# Side-chain chemistry at a minibinder interface with a Smg homolog

The target, a Protein Smg homolog from Pseudomonadota: MKQHMMDVLVYVFENYMTEQYNLKKSGHRQLIINGLQQIGFHPGLIEEALLWLQQVSRTSDDLIQQSASGLRYYSQKEQQILGYEGIEFIDYLMAQHILDNHSRELLIDGLLYLKADNIEVDDLQWLALIILFSQPDQEQAFVDLERLLFDPTEIREH

The starting design, an 85-residue minibinder: SFKELKQELKAAIEAVIDTASTEREFIRLADQAAAEIYAGTDFAELAEDFGDDDDDDGEEAVRRSFRRLSVVLRLKAAKPWRRRR

This is the structural model for those sequences.
């Protein structure tokens, strides 16, 4: 069975919401690792997911400024992974001030790390949520993302 | 405890899955169920167990955790509806 880092991340936030806020406490990190192994996740995948979460939890002061203009040019590799729909979604979140330059770059890095051939908008939604969950000074952006995700006027019924 | 709150929320969302006929109905009922649990929860009492060391309000941290958990559970439960077509 092929396991994805996204499955680990969603499981952590579903089952260990309080513990993930303080991964530096050895009891919390080990509790999460043990639970993930008990479910059957591969230890290497668990390590990668928790390392990425730790990087996402760093403050913006620790990150390199990429562009002052707010306009971002996507590399050929980024365009292949994201596609037109992915780039359009990211640009929309930027326009709504749900993402800033820092969180956008974390999102794109997470997608590249997933190494998925076919990125869907659902993957973008999860990464955006996880990034905003991990940054306490992004509460309004989180509220706006929640509103977007569950807006009845944007829900497609089949 | 927060564990008990999580179990209550998961059970409520599962009940909505069994009841709802459309994604729109699921979203509405799940939001309502989460809001009712939120309104009925004594977050100040939970904050004593959640975090001692917060310079702000530990109650606010617990409220954030609940809201975030609610979003995770609702979005996860909504995915099958969104991928039906």
């Amino acid at each position: 069975m092929k396991q994805h880092m996204m499955d680990v991340l969603v499981y952590v936030f579903e089952n260990y919401m309080t513990e993930q806020y303080n991964l530096k406490k050895s009891g919390h990190r080990q509790l999460i690792i043990n639970g993930l192994q008990q479910i059957g996740f591969h230890p290497g995948l668990i390590e990668e997911a928790l390392l990425w979460l730790q990087q996402v939890s760093r403050t913006s002061d620790d990150l390199i400024q990429q562009s002052a203009s707010g306009l971002r040019y996507y590399s050929q590799k980024e365009q292949q992974i994201l596609g037109y729909e992915g780039i359009e979604f990211i640009d929309y979140l930027m326009a709504q001030h749900i993402l800033d330059n820092h969180s956008r770059e974390l999102l794109i890095d997470g997608l590249l790390y997933l190494k998925a051939d076919n990125i869907e908008v659902d993957d973008l939604q999860w990464l955006a949520l996880i990034i905003l969950f991990s940054q306490p000074d992004q509460e309004q952006a989180f509220v706006d993302l929640e509103r977007l995700l569950f807006d009845p006027t944007e829900i497609r019924e089949h | 405890s927060f564990k008990e709150l999580k179990q209550e929320l998961k059970a409520a969302i599962e009940a909505v899955i069994d009841t709802a006929s459309t994604e729109r109905e699921f979203i509405r009922l799940a939001d309502q169920a989460a809001a009712e649990i939120y309104a009925g929860t004594d977050f100040a009492e939970l904050a004593e167990d959640f975090g001692d060391d917060d310079d702000d309000d530990g109650e606010e941290a617990v409220r954030r955790s609940f809201r975030r958990l609610s979003v995770v559970l609702r979005l996860k439960a909504a995915k099958p509806w969104r991928r039906r077509r």

The binder lays its helix 4 across a hydrophobic surface formed by target F13, W126, L129, F133, F142 and F150. Acidic target residues, including E14, D122, E139 and E146, border this surface, and the other binder helices reach its edges.

All structures and effects described here come from computation, not from an assay. Each mutant is built on and compared with the baseline, the best design up to that point.

## The acidic rim and the binder's C-terminus

K76D, in helix 4, is computed to be unfavorable. The lysine packs on target E14 and W126 and forms a salt bridge with E14. The aspartate still touches W126 but brings a negative charge close to E14, and the bridge from binder K10 to that glutamate also disappears. Replacing attraction with repulsion probably explains the result, and K76 stays.

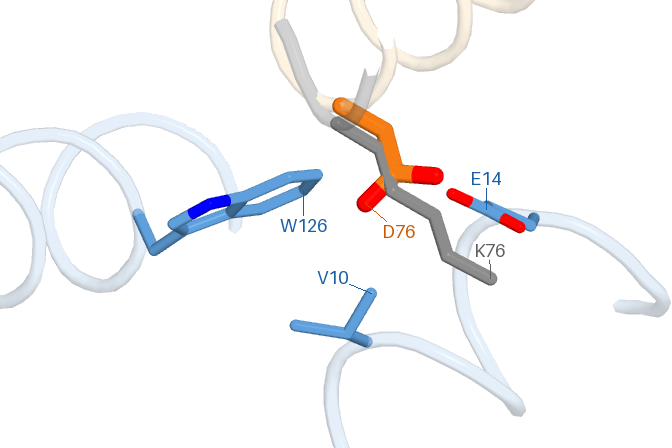
K76D with target V10, E14 and W126, showing the old side chain in gray, the new one in orange and the target's residues in blue. Only one of the repeated predictions is pictured each time, with dashes for its possible hydrogen bonds; only those that persist from model to model count as bonds in the text.

R85Q, at the binder's C-terminus, makes no appreciable difference to the calculation. Neither side chain holds a steady contact with the target. A few contacts shift elsewhere without net effect, and the mutation is not kept.

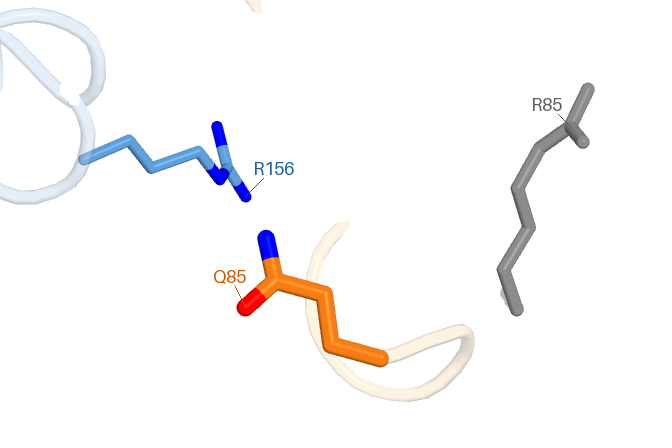
R85Q near target R156, with the old binder laid onto the new pose.

## Binder helices 4 and 2

The mutant combining R67Y, V72I and K79Q, all in helix 4, is predicted to bind more tightly. Where R67 packs only on target F142, the tyrosine extends to V143 and E146 and hydrogen-bonds to E146, a use of both its ring and its hydroxyl. Binder I72 keeps the valine's contacts with target F13, E14 and W126, though not F133. Binder Q79 remains on target W126 but gives up the lysine's salt bridge to D122. The tyrosine's wider reach is a plausible source of the gain, but no mutation is tested alone. All three enter the baseline.

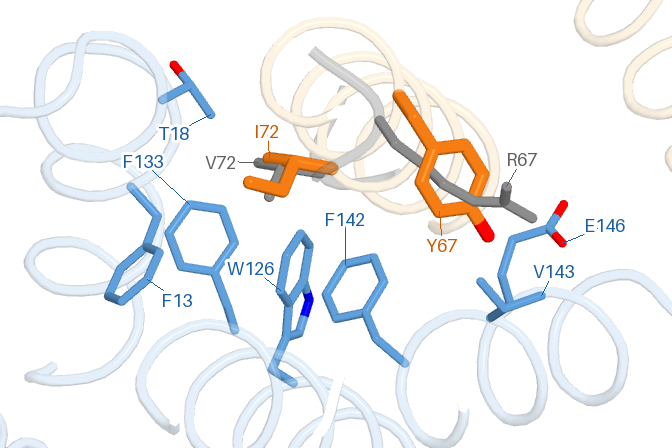
V72I and R67Y with target F13, T18, W126, F133, F142, V143 and E146.

The calculation is indifferent to D31N in helix 2. The aspartate lies near the like charge of target E146, whereas the neutral asparagine hydrogen-bonds to the backbone of target F150. This apparently better match brings no benefit, for reasons the contacts do not reveal, so D31 remains.

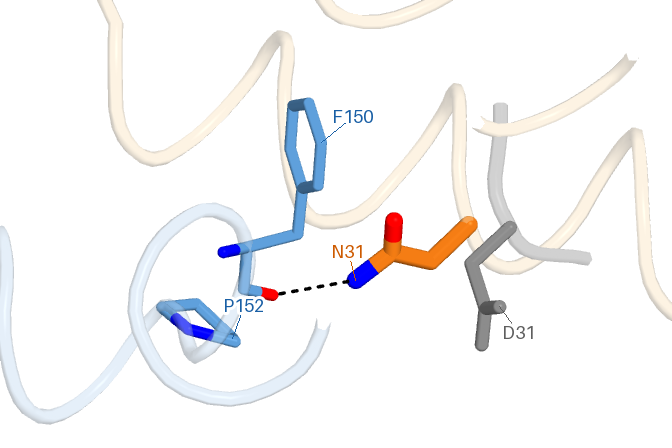
D31N with target F150 and P152.

With R68V, in helix 4, the modelled interface improves. In this baseline the arginine packs on target F133 and F142 but no longer makes its original salt bridge to E139. Valine retains both rings and adds target F13 and T18, while binder L75 gains contact with target F150. A compact nonpolar side chain probably suits these aromatic surroundings better than a long, charged one. V68 is carried forward.

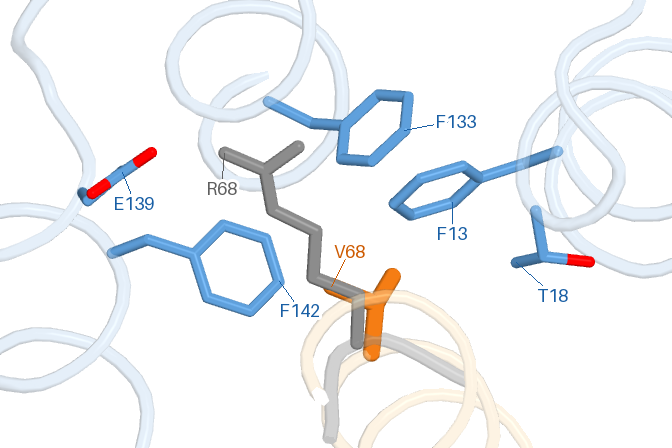
R68V with target F13, T18, F133, E139 and F142.

## Binder helix 3 and the ends of helix 4

F50W, in helix 3, is computed to be neutral. Tryptophan packs on target E19 and Q20, as phenylalanine does, and adds a hydrogen bond to Q20. Such a bond may be worth little at a polar edge where water can compete for it. The baseline is unchanged.

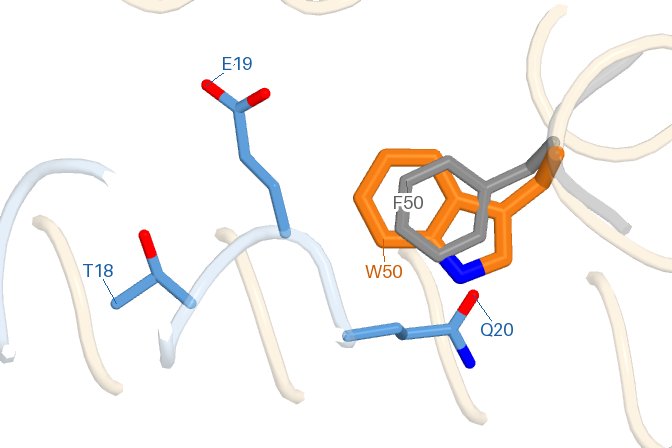
F50W with target T18, E19 and Q20.

For F50Q, predicted binding stays about the same. The glutamine loses the packing on target E19 and Q20 and finds no steady partner, while binder Q79 gains a hydrogen bond to target Q125. Since the ring can be enlarged or removed with little effect, position 50 appears to contribute little. F50 is retained.

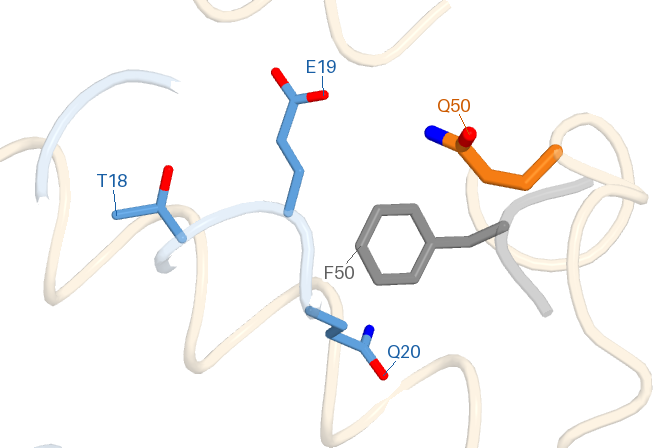
F50Q with target T18, E19 and Q20.

Together, F50M, L69G and R82E are disfavored by the calculation. The methionine leaves target E19 and Q20, although a similar loss is tolerated in F50Q. Binder L69 only grazes target E14 and T18, and glycine in its place may destabilize helix 4. At the far end of that helix, R82 hydrogen-bonds to the backbone of target L149, whereas the glutamate sits near the like charge of target D122. Binder K10 and L73 also lose contact with target E14. The glycine and the added negative charge are both plausible causes, and all three mutations are dropped.

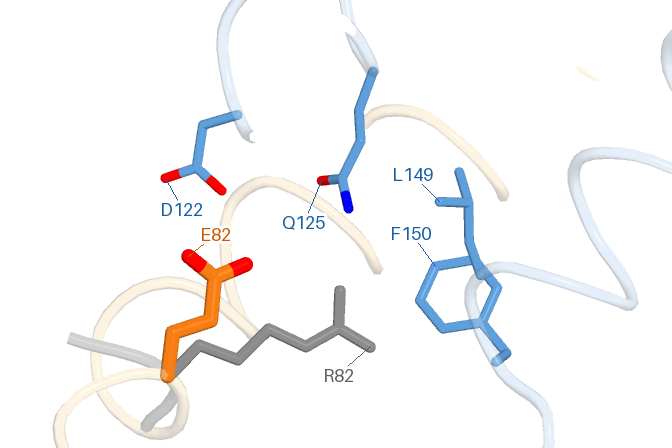
R82E with target D122, Q125, L149 and F150.

## The binder face toward target E146, F150 and I155

E23V, in helix 2, leaves the modelled interface about as good as before. Both glutamate and valine pack on target I155, so making this peripheral contact more hydrophobic seems to offer little. The mutation is set aside.

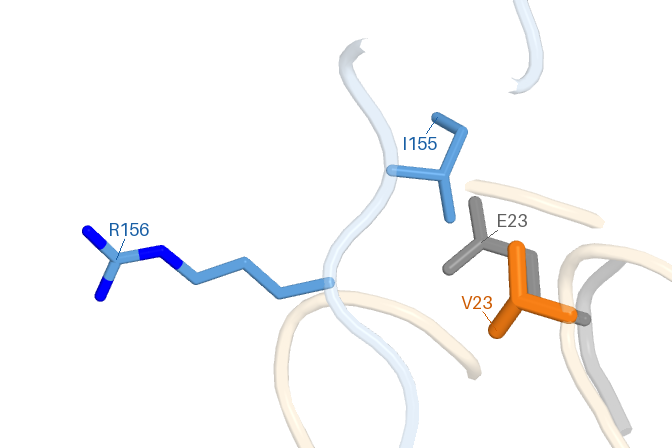
E23V with target I155 and R156.

When E23M, V71Y and L75A are combined, the modelled interface deteriorates severely. No reliable pose emerges, so only the old contacts can be interpreted. Binder E23 touches target I155, V71 fits against target L129, F142 and E146, and L75 covers target W126 and F150. Tyrosine may be too large for the valine's space, while alanine would remove much of the leucine's packing. The individual effects cannot be separated, and the baseline stands.

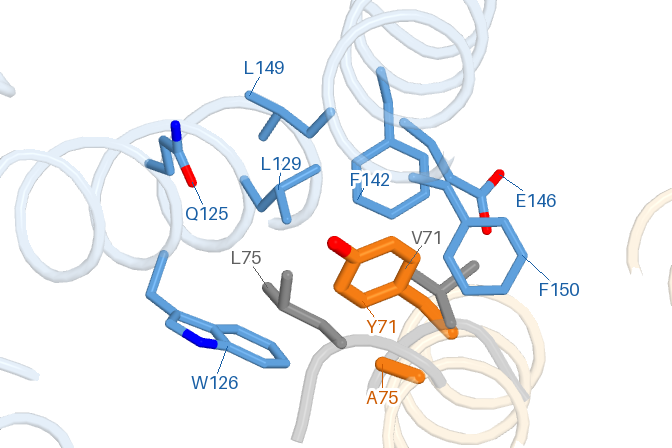
V71Y and L75A with target Q125, W126, L129, F142, E146, L149 and F150.

A78L, in helix 4, is favored by the calculation. Alanine makes no steady contact, but the longer leucine reaches target F150, joining binder I27, R74 and L75 around that ring. Fuller burial of the phenylalanine is the likely benefit. Nearby, binder Q79 gains hydrogen bonds to target Q125 and the D122 backbone, binder R82 loses its bond to target L149, and binder I27 trades target I155 for P152. L78 joins the baseline.

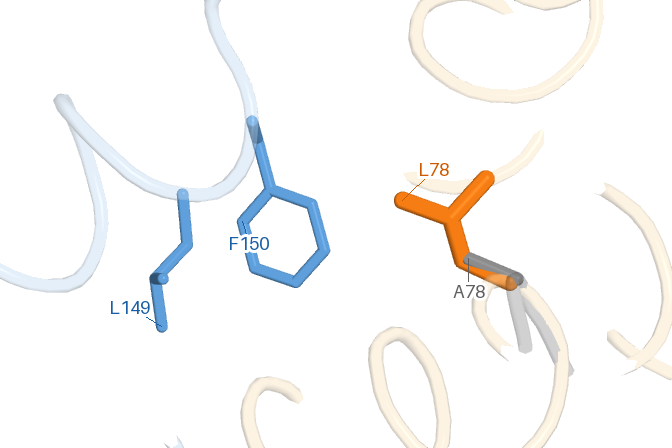
A78L with target L149 and F150.

The helix 4 mutant L69Y, V71Y and R74V is predicted to bind far more weakly. Its placement is too uncertain to assign new contacts. The mutations enlarge the marginal L69, put a bulky ring into the space against target L129 and F142, and remove an arginine that pairs with target E146 and packs on F150. Both mutants containing V71Y lose a dependable pose, which suggests crowding there without proving it. None of these mutations is kept.

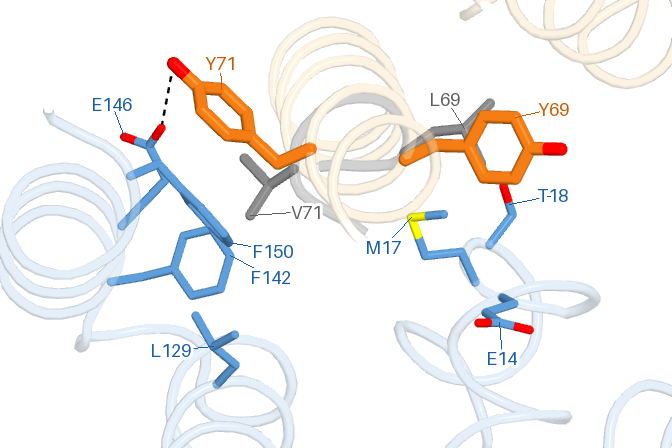
V71Y and L69Y with target E14, M17, T18, L129, F142, E146 and F150.

L69Y, R74Y and K76E, made together in helix 4, are computed to be strongly unfavorable. The calculation yields no trustworthy arrangement of the complex. In the baseline, binder R74 pairs with target E146, and binder K76 pairs with target E14 while packing on V10 and W126. The mutant removes both positive charges and reverses one, consistent with the penalty for K76D. L69Y recurs from the previous mutant and may also contribute. The baseline is retained.

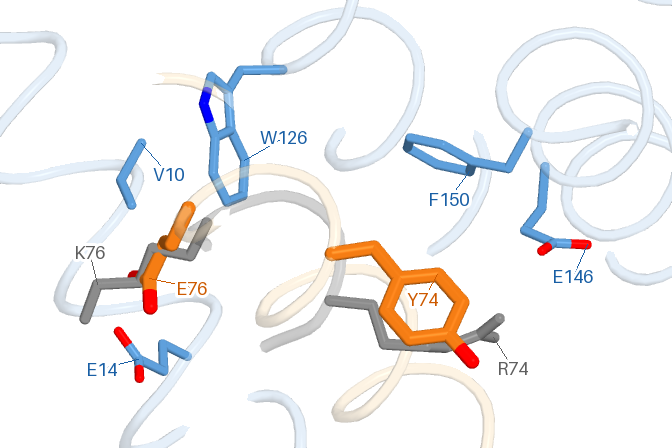
K76E and R74Y with target V10, E14, W126, E146 and F150.

I27L, in helix 2, is neither favored nor disfavored. Both isomers pack on target F150 and P152, so this edge seems insensitive to where the side chain branches. I27 stays.

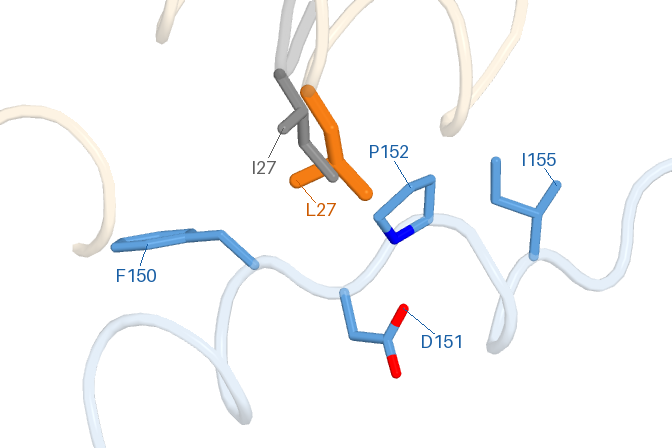
I27L with target F150, D151, P152 and I155.

## The binder's acidic loop and the face toward target E14

D54N, in the loop before helix 4, has no clear computed effect. Neither residue steadily contacts the target, and the lost charge is probably too remote to matter. It is not adopted.

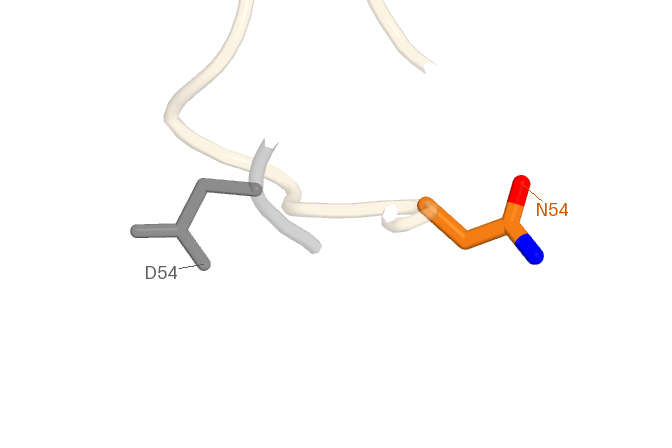
D54N, with the old binder laid onto the new pose and no target residue close enough to be drawn.

Predicted binding is essentially unchanged by K10R in helix 1. Arginine preserves the lysine's salt bridge with target E14, and binder K6 gains one with target E19. Either positive side chain appears adequate, and K10 remains.

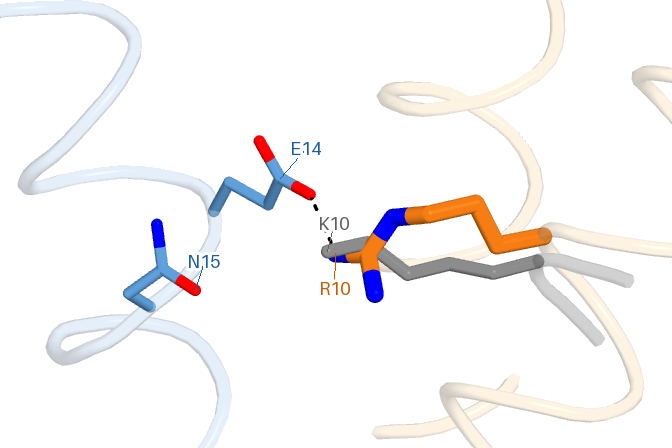
K10R with target E14 and N15.

The calculation disfavors I72F in helix 4. Isoleucine packs on target F13, E14 and W126. The larger ring keeps F13 and W126, leaves E14, and reaches target L129, I130 and F142. Meanwhile binder V68 loses target F13, and binder I27 loses target P152. The ring may gain its wider reach by displacing well-seated neighbors, so more extensive contact need not mean a better fit. I72 is kept.

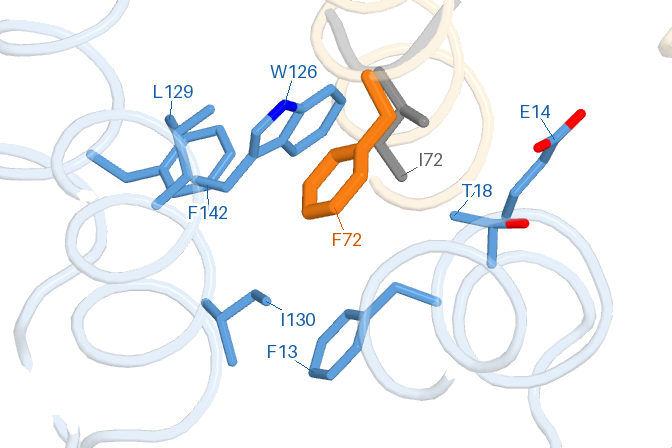
I72F with target F13, E14, T18, W126, L129, I130 and F142.

A61D, early in helix 4, is computed to change little. Alanine and aspartate each only brush target Q20, which probably leaves the new charge exposed to water. The baseline does not change.

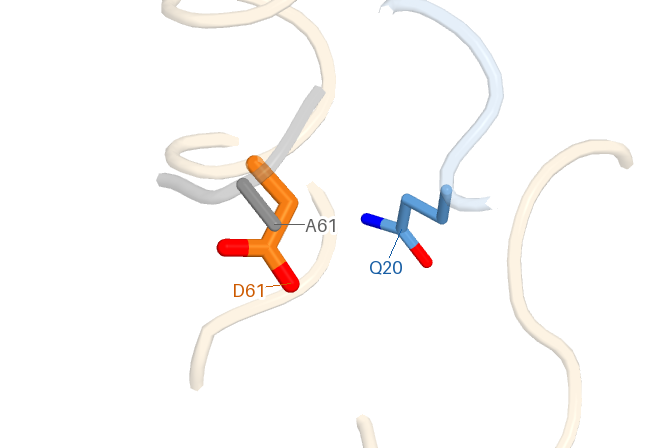
A61D with target Q20.

## The resulting design

The best design overall carries R67Y, R68V, V72I, A78L and K79Q. It is predicted to bind far more tightly than the starting design, with a confidently modelled interface.

Its sequence: SFKELKQELKAAIEAVIDTASTEREFIRLADQAAAEIYAGTDFAELAEDFGDDDDDDGEEAVRRSFYVLSVILRLKALQPWRRRR

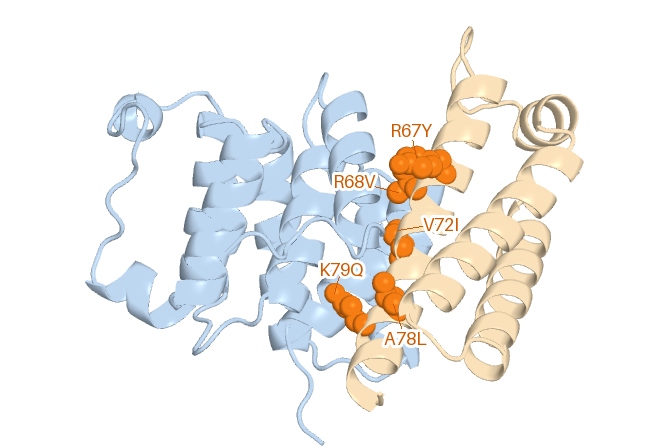
The whole final complex, with the target in pale blue, the binder in pale orange and the side chains that differ from the start as orange spheres.

## What this target asks of a binder

The predictions favor a helix that presents small or medium aliphatic side chains to the target's aromatic surface. Binder V68, V71, I72 and L75 form this core, covering target F13, W126, L129, F133, F142 and F150, and L78 extends it over F150. Single mutations support valine over arginine at 68, isoleucine over phenylalanine at 72, and leucine over alanine at 78. Evidence for V71 and L75 comes only from combined mutants.

Around the core, the calculation favors partners for the acidic rim: positive binder K76 at target E14 and, less directly tested, R74 at target E146. Lysine or arginine serves at binder position 10. Binder Y67 packs on target F142 and V143 and hydrogen-bonds to E146, while binder Q79 bonds to target D122, Q125 and W126, although these two are favored only jointly with V72I.

The predictions argue against an acid at binder position 76 and a bulky ring at 72. More tentatively, they discourage tyrosine at 69 or 71, glycine at 69, shrinking L75, replacing R74, and an acid at 82. The single mutations tried at binder positions 23, 27, 31, 50, 54, 61 and 85 have little computed effect, so the fit and charge of helix 4 deserve attention first.